A binder for this site on a DUF7674 family protein has a mixed surface to cover. Aromatic and aliphatic side chains lie among acidic and basic ones, across both helices and loops, so burying the greasy groups means also accommodating their polar neighbours. The starting binder is a 74-residue minibinder that faces the site with two helices and the loop between them. Every structure and binding outcome here is computed, not measured.

Target sequence: MPKRDRSQLLRELKAAFPEITSQLNAEQGLLHFEVDVFRRFAQRAIFDGERDTAVQCFSLAATYLTEGNSAVRDAIDVSFIEPMEFGSPPNERRWAWEALPEVLKNAYVAFHRKSAV

Starting binder: DEEEEEEKEAEKKIIQMEELLKLMFRLYERNRKDKAIALLKEIIEKAKAVAEKYGIDFELLEIMEELLEYMESQ

Computed backbone of the complex, before any changes:
């Protein structure tokens, strides 16, 4: 199957999360910066307790980490999952860590050498 | 005022670039050289755009370009 590319990712992000469209457009052409916009949106959902939104973000990120082309996979790995924060004791967002698809958990652990919780 | 708003926007872009630069260094420390290089290239491109748009002289831009050359030679 053909790998998913940057254009497909941006179209899906704008369709799923129209509220970040202007921020994505402001970074157009720089994939890591575009993915950082997505990451910051997901980060806010985690800390605000917006569970449905966070799970939706995680599902989309996992799809692109699995099915993206090399550039897209690198951007999700580097700019989405590696900088993600799940909180520190006593305010850990354990529900968000537990909701992460396995491919994203594995990428996080591969970089950080431990789970977030 | 318009000048103050522009300075705040430029500062936000600089902070974002600094955060991604820290991530780039962590990638390099973890022996993820190819990913670090790809990220650094985007940071350099962003820095050039920010410098041009806001009229800022980024001394770090030349340093980042030298770092990229060093990293690519390794």
């Amino acid at each position: 199957m053909p790998k998913r590319d940057r254009s497909q990712l941006l179209r899906e992000l704008k369709a799923a999360f129209p509220e970040i469209t202007s921020q994505l457009n402001a970074e157009q052409g720089l994939l890591h910066f575009e993915v950082d916009v997505f990451r910051r949106f997901a980060q806010r959902a985690i800390f605000d307790g917006e569970r449905d939104t966070a799970v939706q973000c995680f599902s989309l990120a996992a799809t692109y980490l699995t099915e993206g082309n090399s550039a897209v996979r690198d951007a999700i790995d580097v700019s989405f999952i590696e900088p993600m924060e799940f909180g520190s004791p006593p305010n850990e967002r354990r529900w968000a860590w537990e909701a992460l698809p396995e491919v994203l958990k594995n990428a996080y652990v591969a970089f950080h050498r431990k789970s977030a919780v | 005022d318009e000048e103050e708003e522009e300075e705040k926007e430029a500062e936000k872009k600089i902070i974002q670039m600094e955060e991604l630069l820290k991530l780039m260094f962590r990638l390099y420390e973890r022996n993820r050289k190819d990913k670090a290089i790809a990220l650094l290239k985007e940071i350099i491109e962003k820095a050039k755009a920010v410098a041009e748009k806001y009229g800022i002289d980024f001394e770090l831009l030349e340093i980042m370009e030298e770092l990229l050359e060093y990293m690519e030679s390794q």

Each variant is built on the working design, the best one so far, and compared with it.

The I43S variant is examined for binding, and the predicted result is a loss relative to the starting design. Ile43, on the binder's second helix, rests against the target's Phe33. Serine still reaches the ring, but a small hydroxyl-bearing side chain is probably a poorer cover for it. Elsewhere, binder Leu27 gains contact with target Phe111 and binder Lys35 loses touch with target Asp74. Ile43 stays.

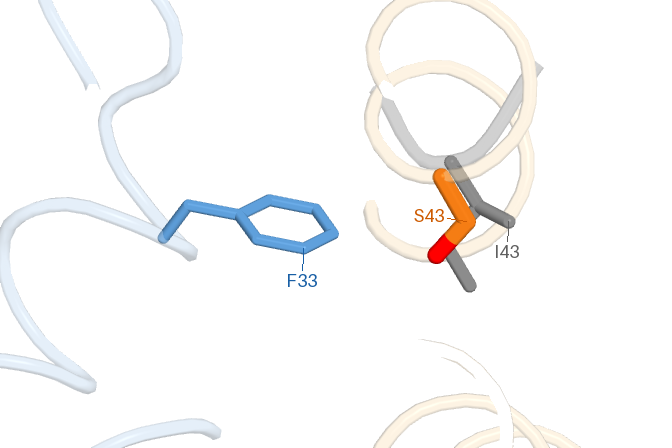
The I43S swap beside target Phe33, with the old side chain in gray, the new one in orange and target residues in blue. Throughout, dashed lines are the polar contacts of just the one model drawn; the discussion ignores those that don't recur across predictions.

Swapped in together, Q16I and K46I severely impair predicted binding. Gln16, on the binder's first helix, touches target Phe33 and hydrogen-bonds to Asp36. Lys46, on the second, pairs with target Glu27 and lies against Leu30 and Phe33. Isoleucine can make neither polar link, but the variant cannot be placed reliably on the target and the two effects cannot be separated. Both swaps are dropped.

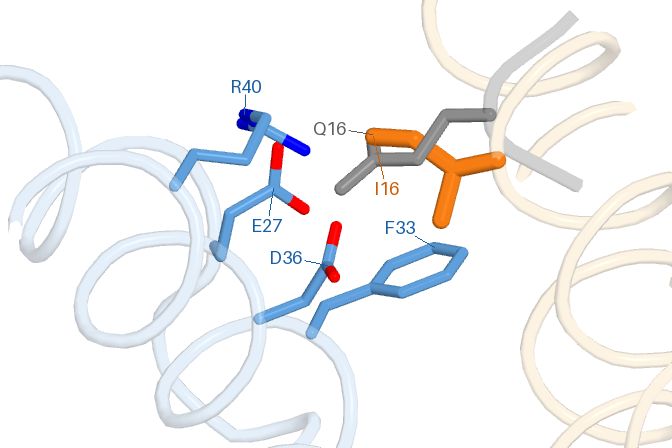
The Q16I swap with target Glu27, Phe33, Asp36 and Arg40.

A change is made to the binder's first helix: L23Q. The predicted outcome is a large improvement. Leu23 offers only nonpolar contact with target Val78. Glutamine keeps that contact, reaches Pro83, and hydrogen-bonds to both the Val78 backbone and Glu82. The likely lesson is that a greasy-looking patch can have polar groups for an amide to satisfy. Binder Leu20 also gains contact with target Asp36, while binder Arg32 and Lys35 lose contacts with target Asp77 and Asp74, respectively. L23Q enters the working design.

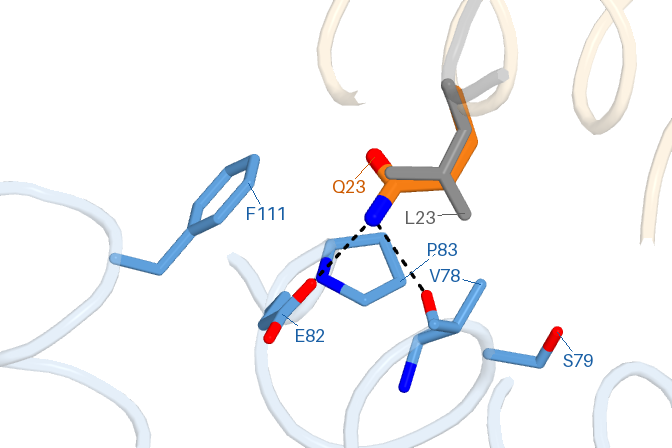
The L23Q swap with target Val78, Ser79, Glu82, Pro83 and Phe111.

If K35S and E42W are introduced into the second helix, binding is expected to weaken sharply. Binder Lys35 forms a salt bridge with target Asp77 and touches Val78. Binder Glu42 nestles against the target stretch from Leu30 to Phe33, hydrogen-bonding to the backbone of Leu31 and His32. No dependable binding arrangement emerges. Tryptophan may be too bulky for that niche, though the shortened side chain at 35 could also contribute. Neither is kept.

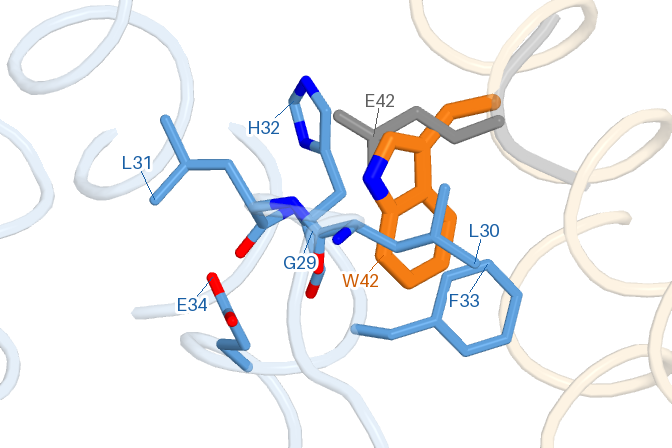
The E42W swap near target Leu30 to Phe33, with the variant laid onto the earlier design's pose.

For the Q16R variant, the computed result is a gain in binding over the working design. The binder's glutamine gives up its contacts with target Phe33 and Asp36, and the arginine lies against target Arg40, close to a like charge. Binder Lys13 also loses its salt bridge to target Glu27. Arginines can stack, but these contacts do not explain the gain. Q16R is carried forward.

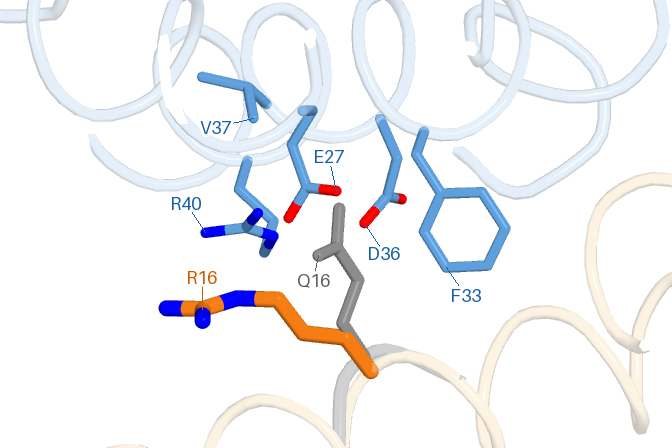
The Q16R swap with target Phe33, Asp36, Val37 and Arg40.

Made together, L20H and E42Q leave predicted binding about where it is. On the binder's first helix, His20 touches target Phe33 and Asp36 just as leucine does. Gln42 loses side contact with target Leu31 but preserves the backbone hydrogen bonds to Leu31 and His32. Each replacement seems able to do its predecessor's main job, and the working design is unchanged.

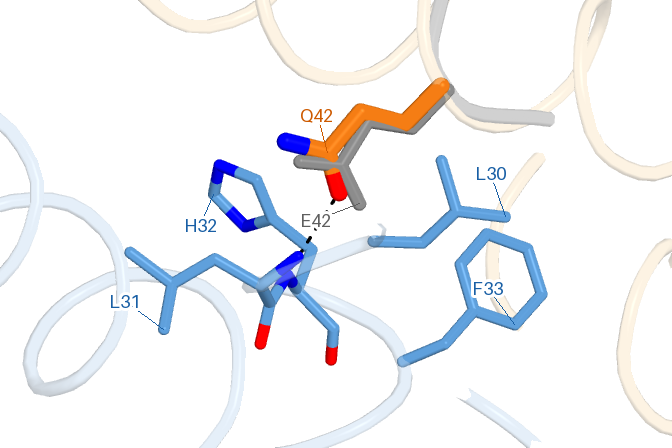
The E42Q swap with target Leu30, Leu31, His32 and Phe33.

Two changes are made to the binder: R30H and E42A. The modelled outcome is a steep decline in binding. Arg30, on the first helix, touches target Phe111 and hydrogen-bonds to its backbone, whereas histidine only touches it. Ala42 retains contact with target His32 alone and makes none of glutamate's hydrogen bonds. Backbone links disappear in separate parts of the site, and either loss could matter. The pair is discarded.

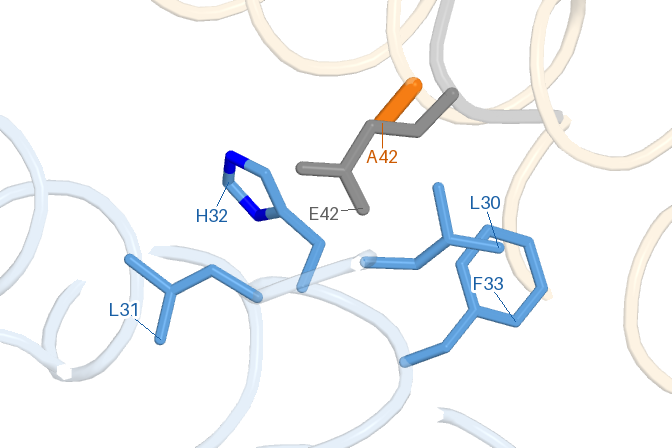
The E42A swap with target Leu30, Leu31, His32 and Phe33.

If L39Y is introduced, binding is predicted to become much weaker. Leu39, on the binder's second helix, sits against target His32. Tyrosine keeps that contact and extends to Val78, and binder Arg32 regains its salt bridge with target Asp77. The added contacts do not account for the decline, though the larger ring may crowd the interface. Leu39 stays.

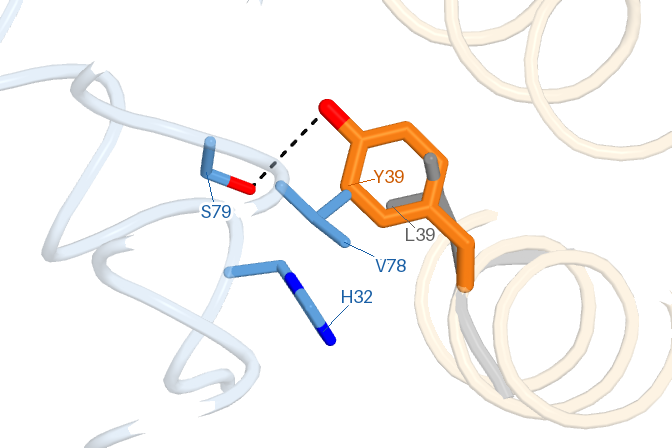
The L39Y swap with target His32, Val78 and Ser79.

The variant carrying R32A and K46E shows a predicted loss in binding relative to the working design. Arg32, in the binder's loop, pairs with target Glu82, while alanine has no lasting contact. Glu46 still lies against target Leu30 and Phe33, but faces Glu27 with a like charge instead of a salt bridge. Either electrostatic change could be responsible. Binder Lys13 now pairs with target Glu27 and binder Arg26 meets target Phe111, apparently without making up the difference. Both swaps are dropped.

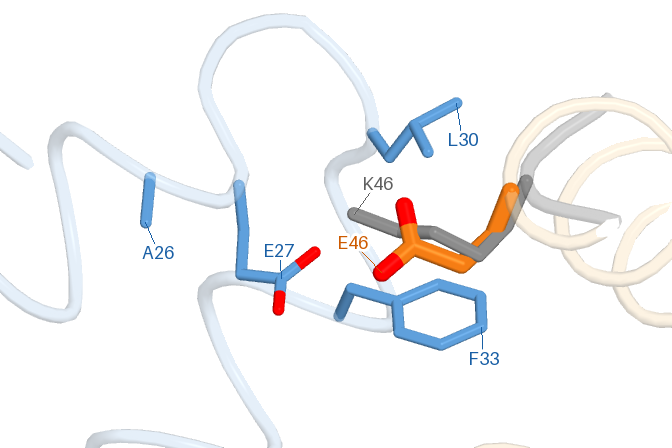
The K46E swap with target Ala26, Glu27, Leu30 and Phe33.

Swapped into the working design, E42V greatly impairs modelled binding. The variant finds no well-defined position on the target. Valine is short, branched and unable to replace binder Glu42's hydrogen bonds to the backbone of target Leu31 and His32. Because this swap comes alone, it points directly to position 42 as sensitive. Glutamate stays.

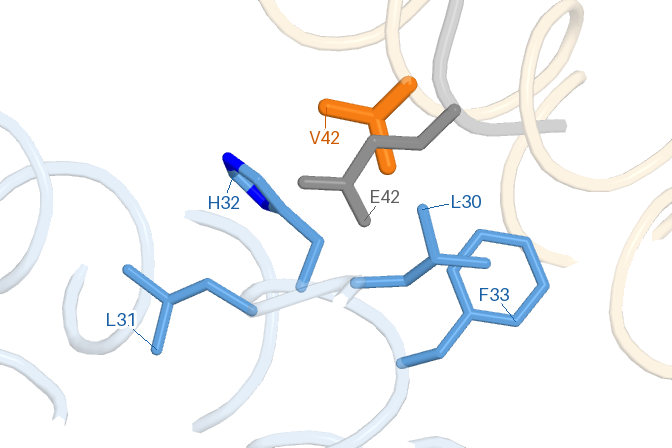
The E42V swap with target Leu30, Leu31, His32 and Phe33.

The binder receives R26H and L39D. The predicted outcome is a large decline in binding. Arg26, on the first helix, only grazes target Pro83 and Phe111, while Leu39 leans on target His32. The variant's placement is too uncertain to read new contacts from. Burying a carboxylate where leucine sat is a plausible cost, but the histidine cannot be excluded as a cause. Neither is retained.

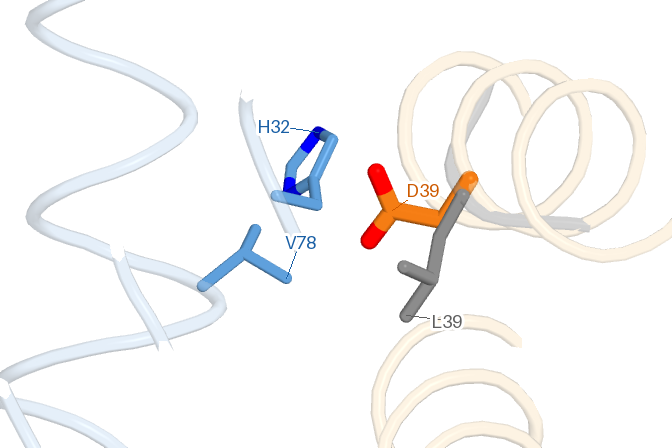
The L39D swap near target His32 and Val78, with the variant laid onto the earlier design's pose.

If E45D is introduced, binding is expected to stay about the same. Glu45, on the binder's second helix, rests against target Leu30, and the shorter aspartate just brushes it. This contact appears to contribute little. The working design keeps Glu45.

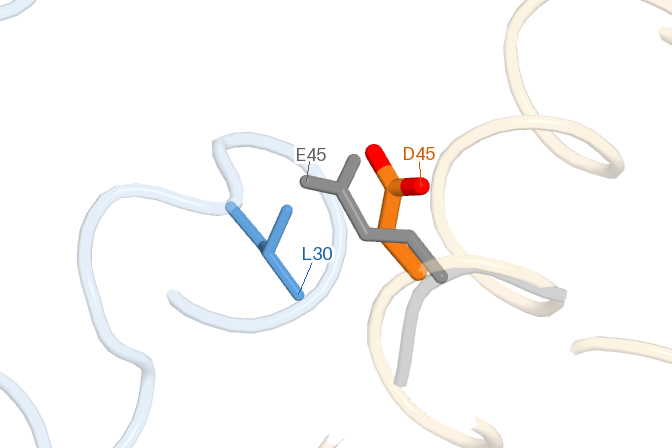
The E45D swap beside target Leu30.

Binding is examined for the variant with M17L and K46M, and the prediction is parity with the working design. Leu17, on the binder's first helix, touches target Phe33 as methionine does. Met46 gives up the salt bridge but lies along target Glu27, Gln28, Leu30 and Phe33. Binder Arg16 gains a salt bridge with target Asp36 and a hydrogen bond to the Phe33 backbone, and binder Ala49 meets target Gln28. The Lys46 ion pair thus seems dispensable here, perhaps because the new contacts compensate. The swaps are not carried forward.

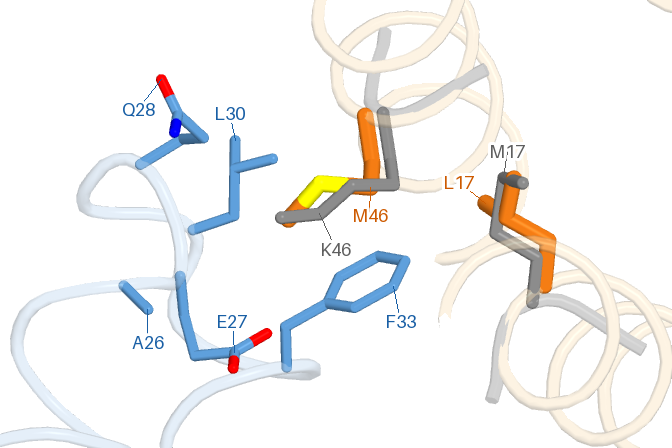
The K46M and M17L swaps with target Glu27, Gln28, Leu30 and Phe33.

Swapped in as a pair, M17I and K35Q boost predicted binding. Binder Ile17 maintains the contact with target Phe33. Binder Lys35, which in the working design now pairs with both Asp74 and Asp77 on the target, becomes a glutamine that hydrogen-bonds to Asp74 and rests against it and Val78. Binder Arg16 gains a salt bridge with target Asp36 while nearing Arg39, and binder Arg26 settles against target Phe111. A neutral amide may be easier to bury than lysine, but neither swap can be credited alone. Both enter the working design.

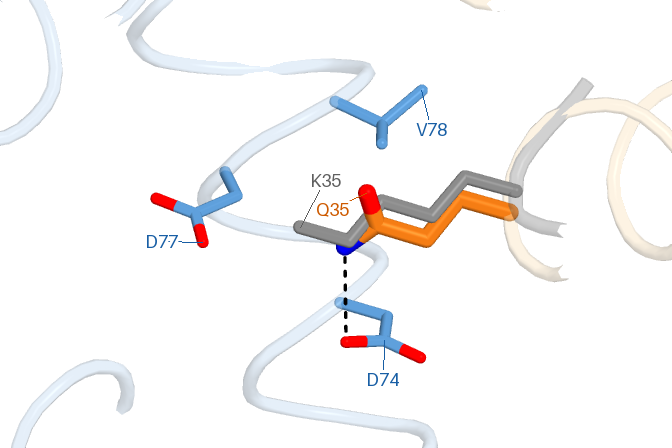
The K35Q swap with target Asp74, Asp77 and Val78.

A change is made to the binder: E42I. The computed outcome is a sharp fall in binding. As with valine, the variant has no trustworthy placement on the target. Extra hydrocarbon is no substitute for glutamate, which suggests that the backbone of target Leu31 and His32 needs a hydrogen-bonding partner. The swap is dropped.

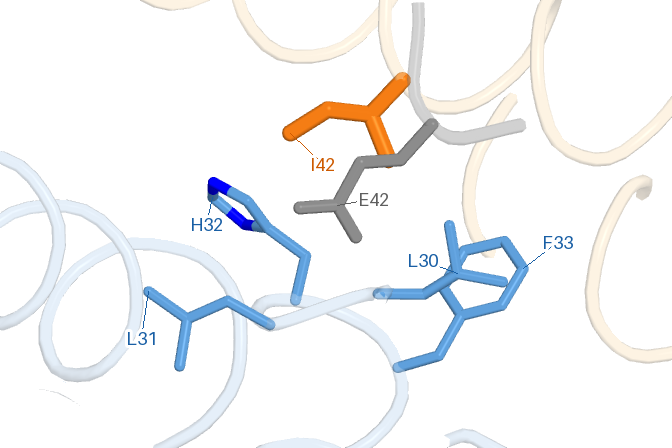
The E42I swap with target Leu30, Leu31, His32 and Phe33.

If E42Q is introduced on its own, predicted binding stays about level. The binder's glutamine touches target Leu30 and His32, loses side contact with Leu31 and Phe33, and keeps both backbone hydrogen bonds. Alongside the tryptophan, alanine, valine and isoleucine variants, this implies that reach and hydrogen bonding matter here more than negative charge. Glu42 remains in the working design.

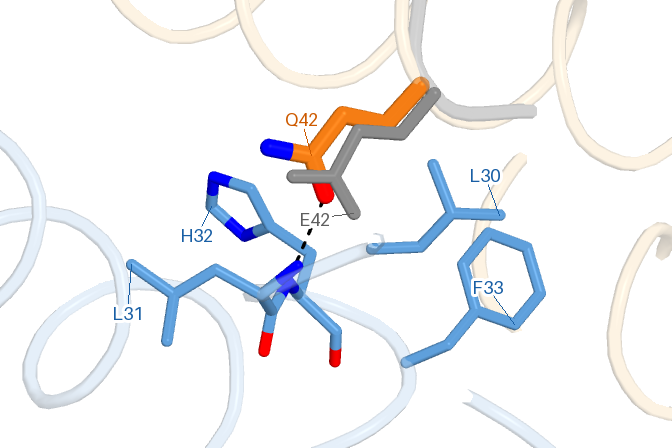
The E42Q swap with target Leu30, Leu31, His32 and Phe33.

For the Q23T variant, the predicted result is a loss of binding relative to the working design. Threonine only skims target Val78, Glu82 and Pro83, and the glutamine's hydrogen bonds vanish. On the binder, Arg26 takes over the salt bridge to target Glu82 from Arg32, Arg32 meets target Phe111, and Gln35 hydrogen-bonds to target Asp77. Taken with the original leucine, this suggests that position 23 needs both length and polarity. Gln23 stays.

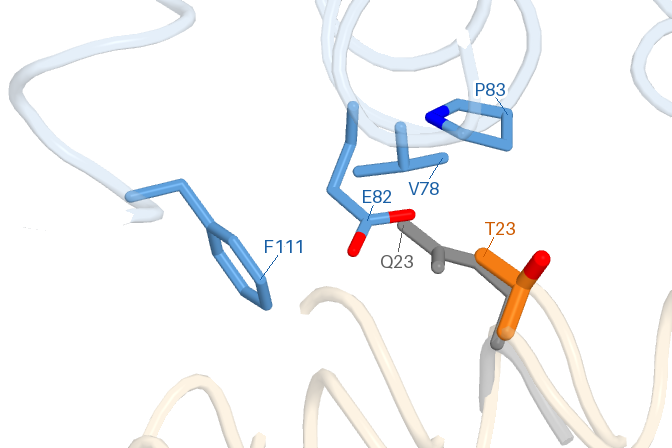
The Q23T swap with target Val78, Glu82, Pro83 and Phe111.

Swapped into the working design, E45L makes no appreciable difference to modelled binding. The binder's leucine rests against target Leu30, as glutamate does. Acidic and nonpolar side chains fare alike, so position 45 is probably peripheral. The swap is not adopted.

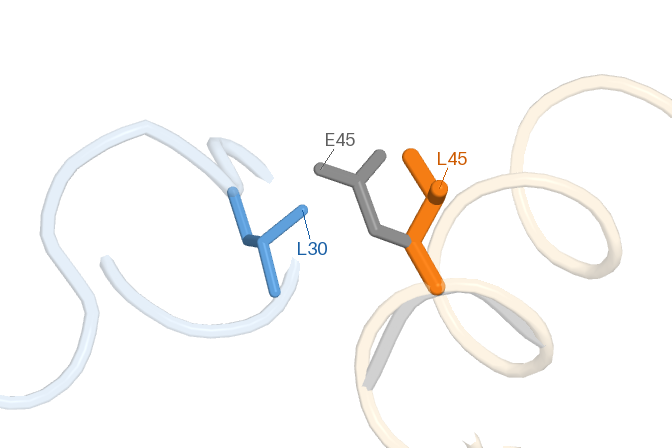
The E45L swap beside target Leu30.

The best design overall carries Q16R, M17I, L23Q and K35Q. It is predicted to bind far better than the starting binder, with a confidently modelled interface.

Final binder: DEEEEEEKEAEKKIIRIEELLKQMFRLYERNRKDQAIALLKEIIEKAKAVAEKYGIDFELLEIMEELLEYMESQ

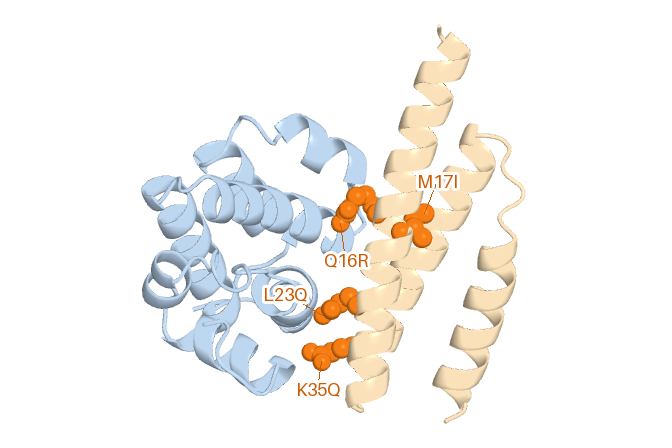
The whole final complex, with the target in pale blue, the binder in pale orange and side chains that differ from the start as orange spheres.

The predictions favor a binder that reaches the target's backbone with long polar side chains. Binder position 42 calls for glutamate or glutamine to meet the backbone of target Leu31 and His32, and position 23 for glutamine to link the Val78 backbone and Glu82. Around these, they favor nonpolar cover: Ile43, Ile17 and Leu20 over target Phe33, Leu39 against target His32, and Leu27 against target Val78.

Among the charged groups, arginine is preferred to glutamine at binder position 16, near target Asp36 and Arg40, for reasons that remain unclear. Gln35 facing target Asp74 is favored in combination with Ile17. Binder Arg30, Arg32 and Lys46 make polar links to target Phe111, Glu82 and Glu27, respectively, although their individual worth is unresolved. Position 45 appears tolerant.

The predictions disfavor branched nonpolar residues at binder position 42, leucine or threonine at 23, serine at 43 and tyrosine at 39. Tryptophan or alanine at 42, aspartate at 39 and glutamate at 46 also warrant caution, though each appears only alongside another swap.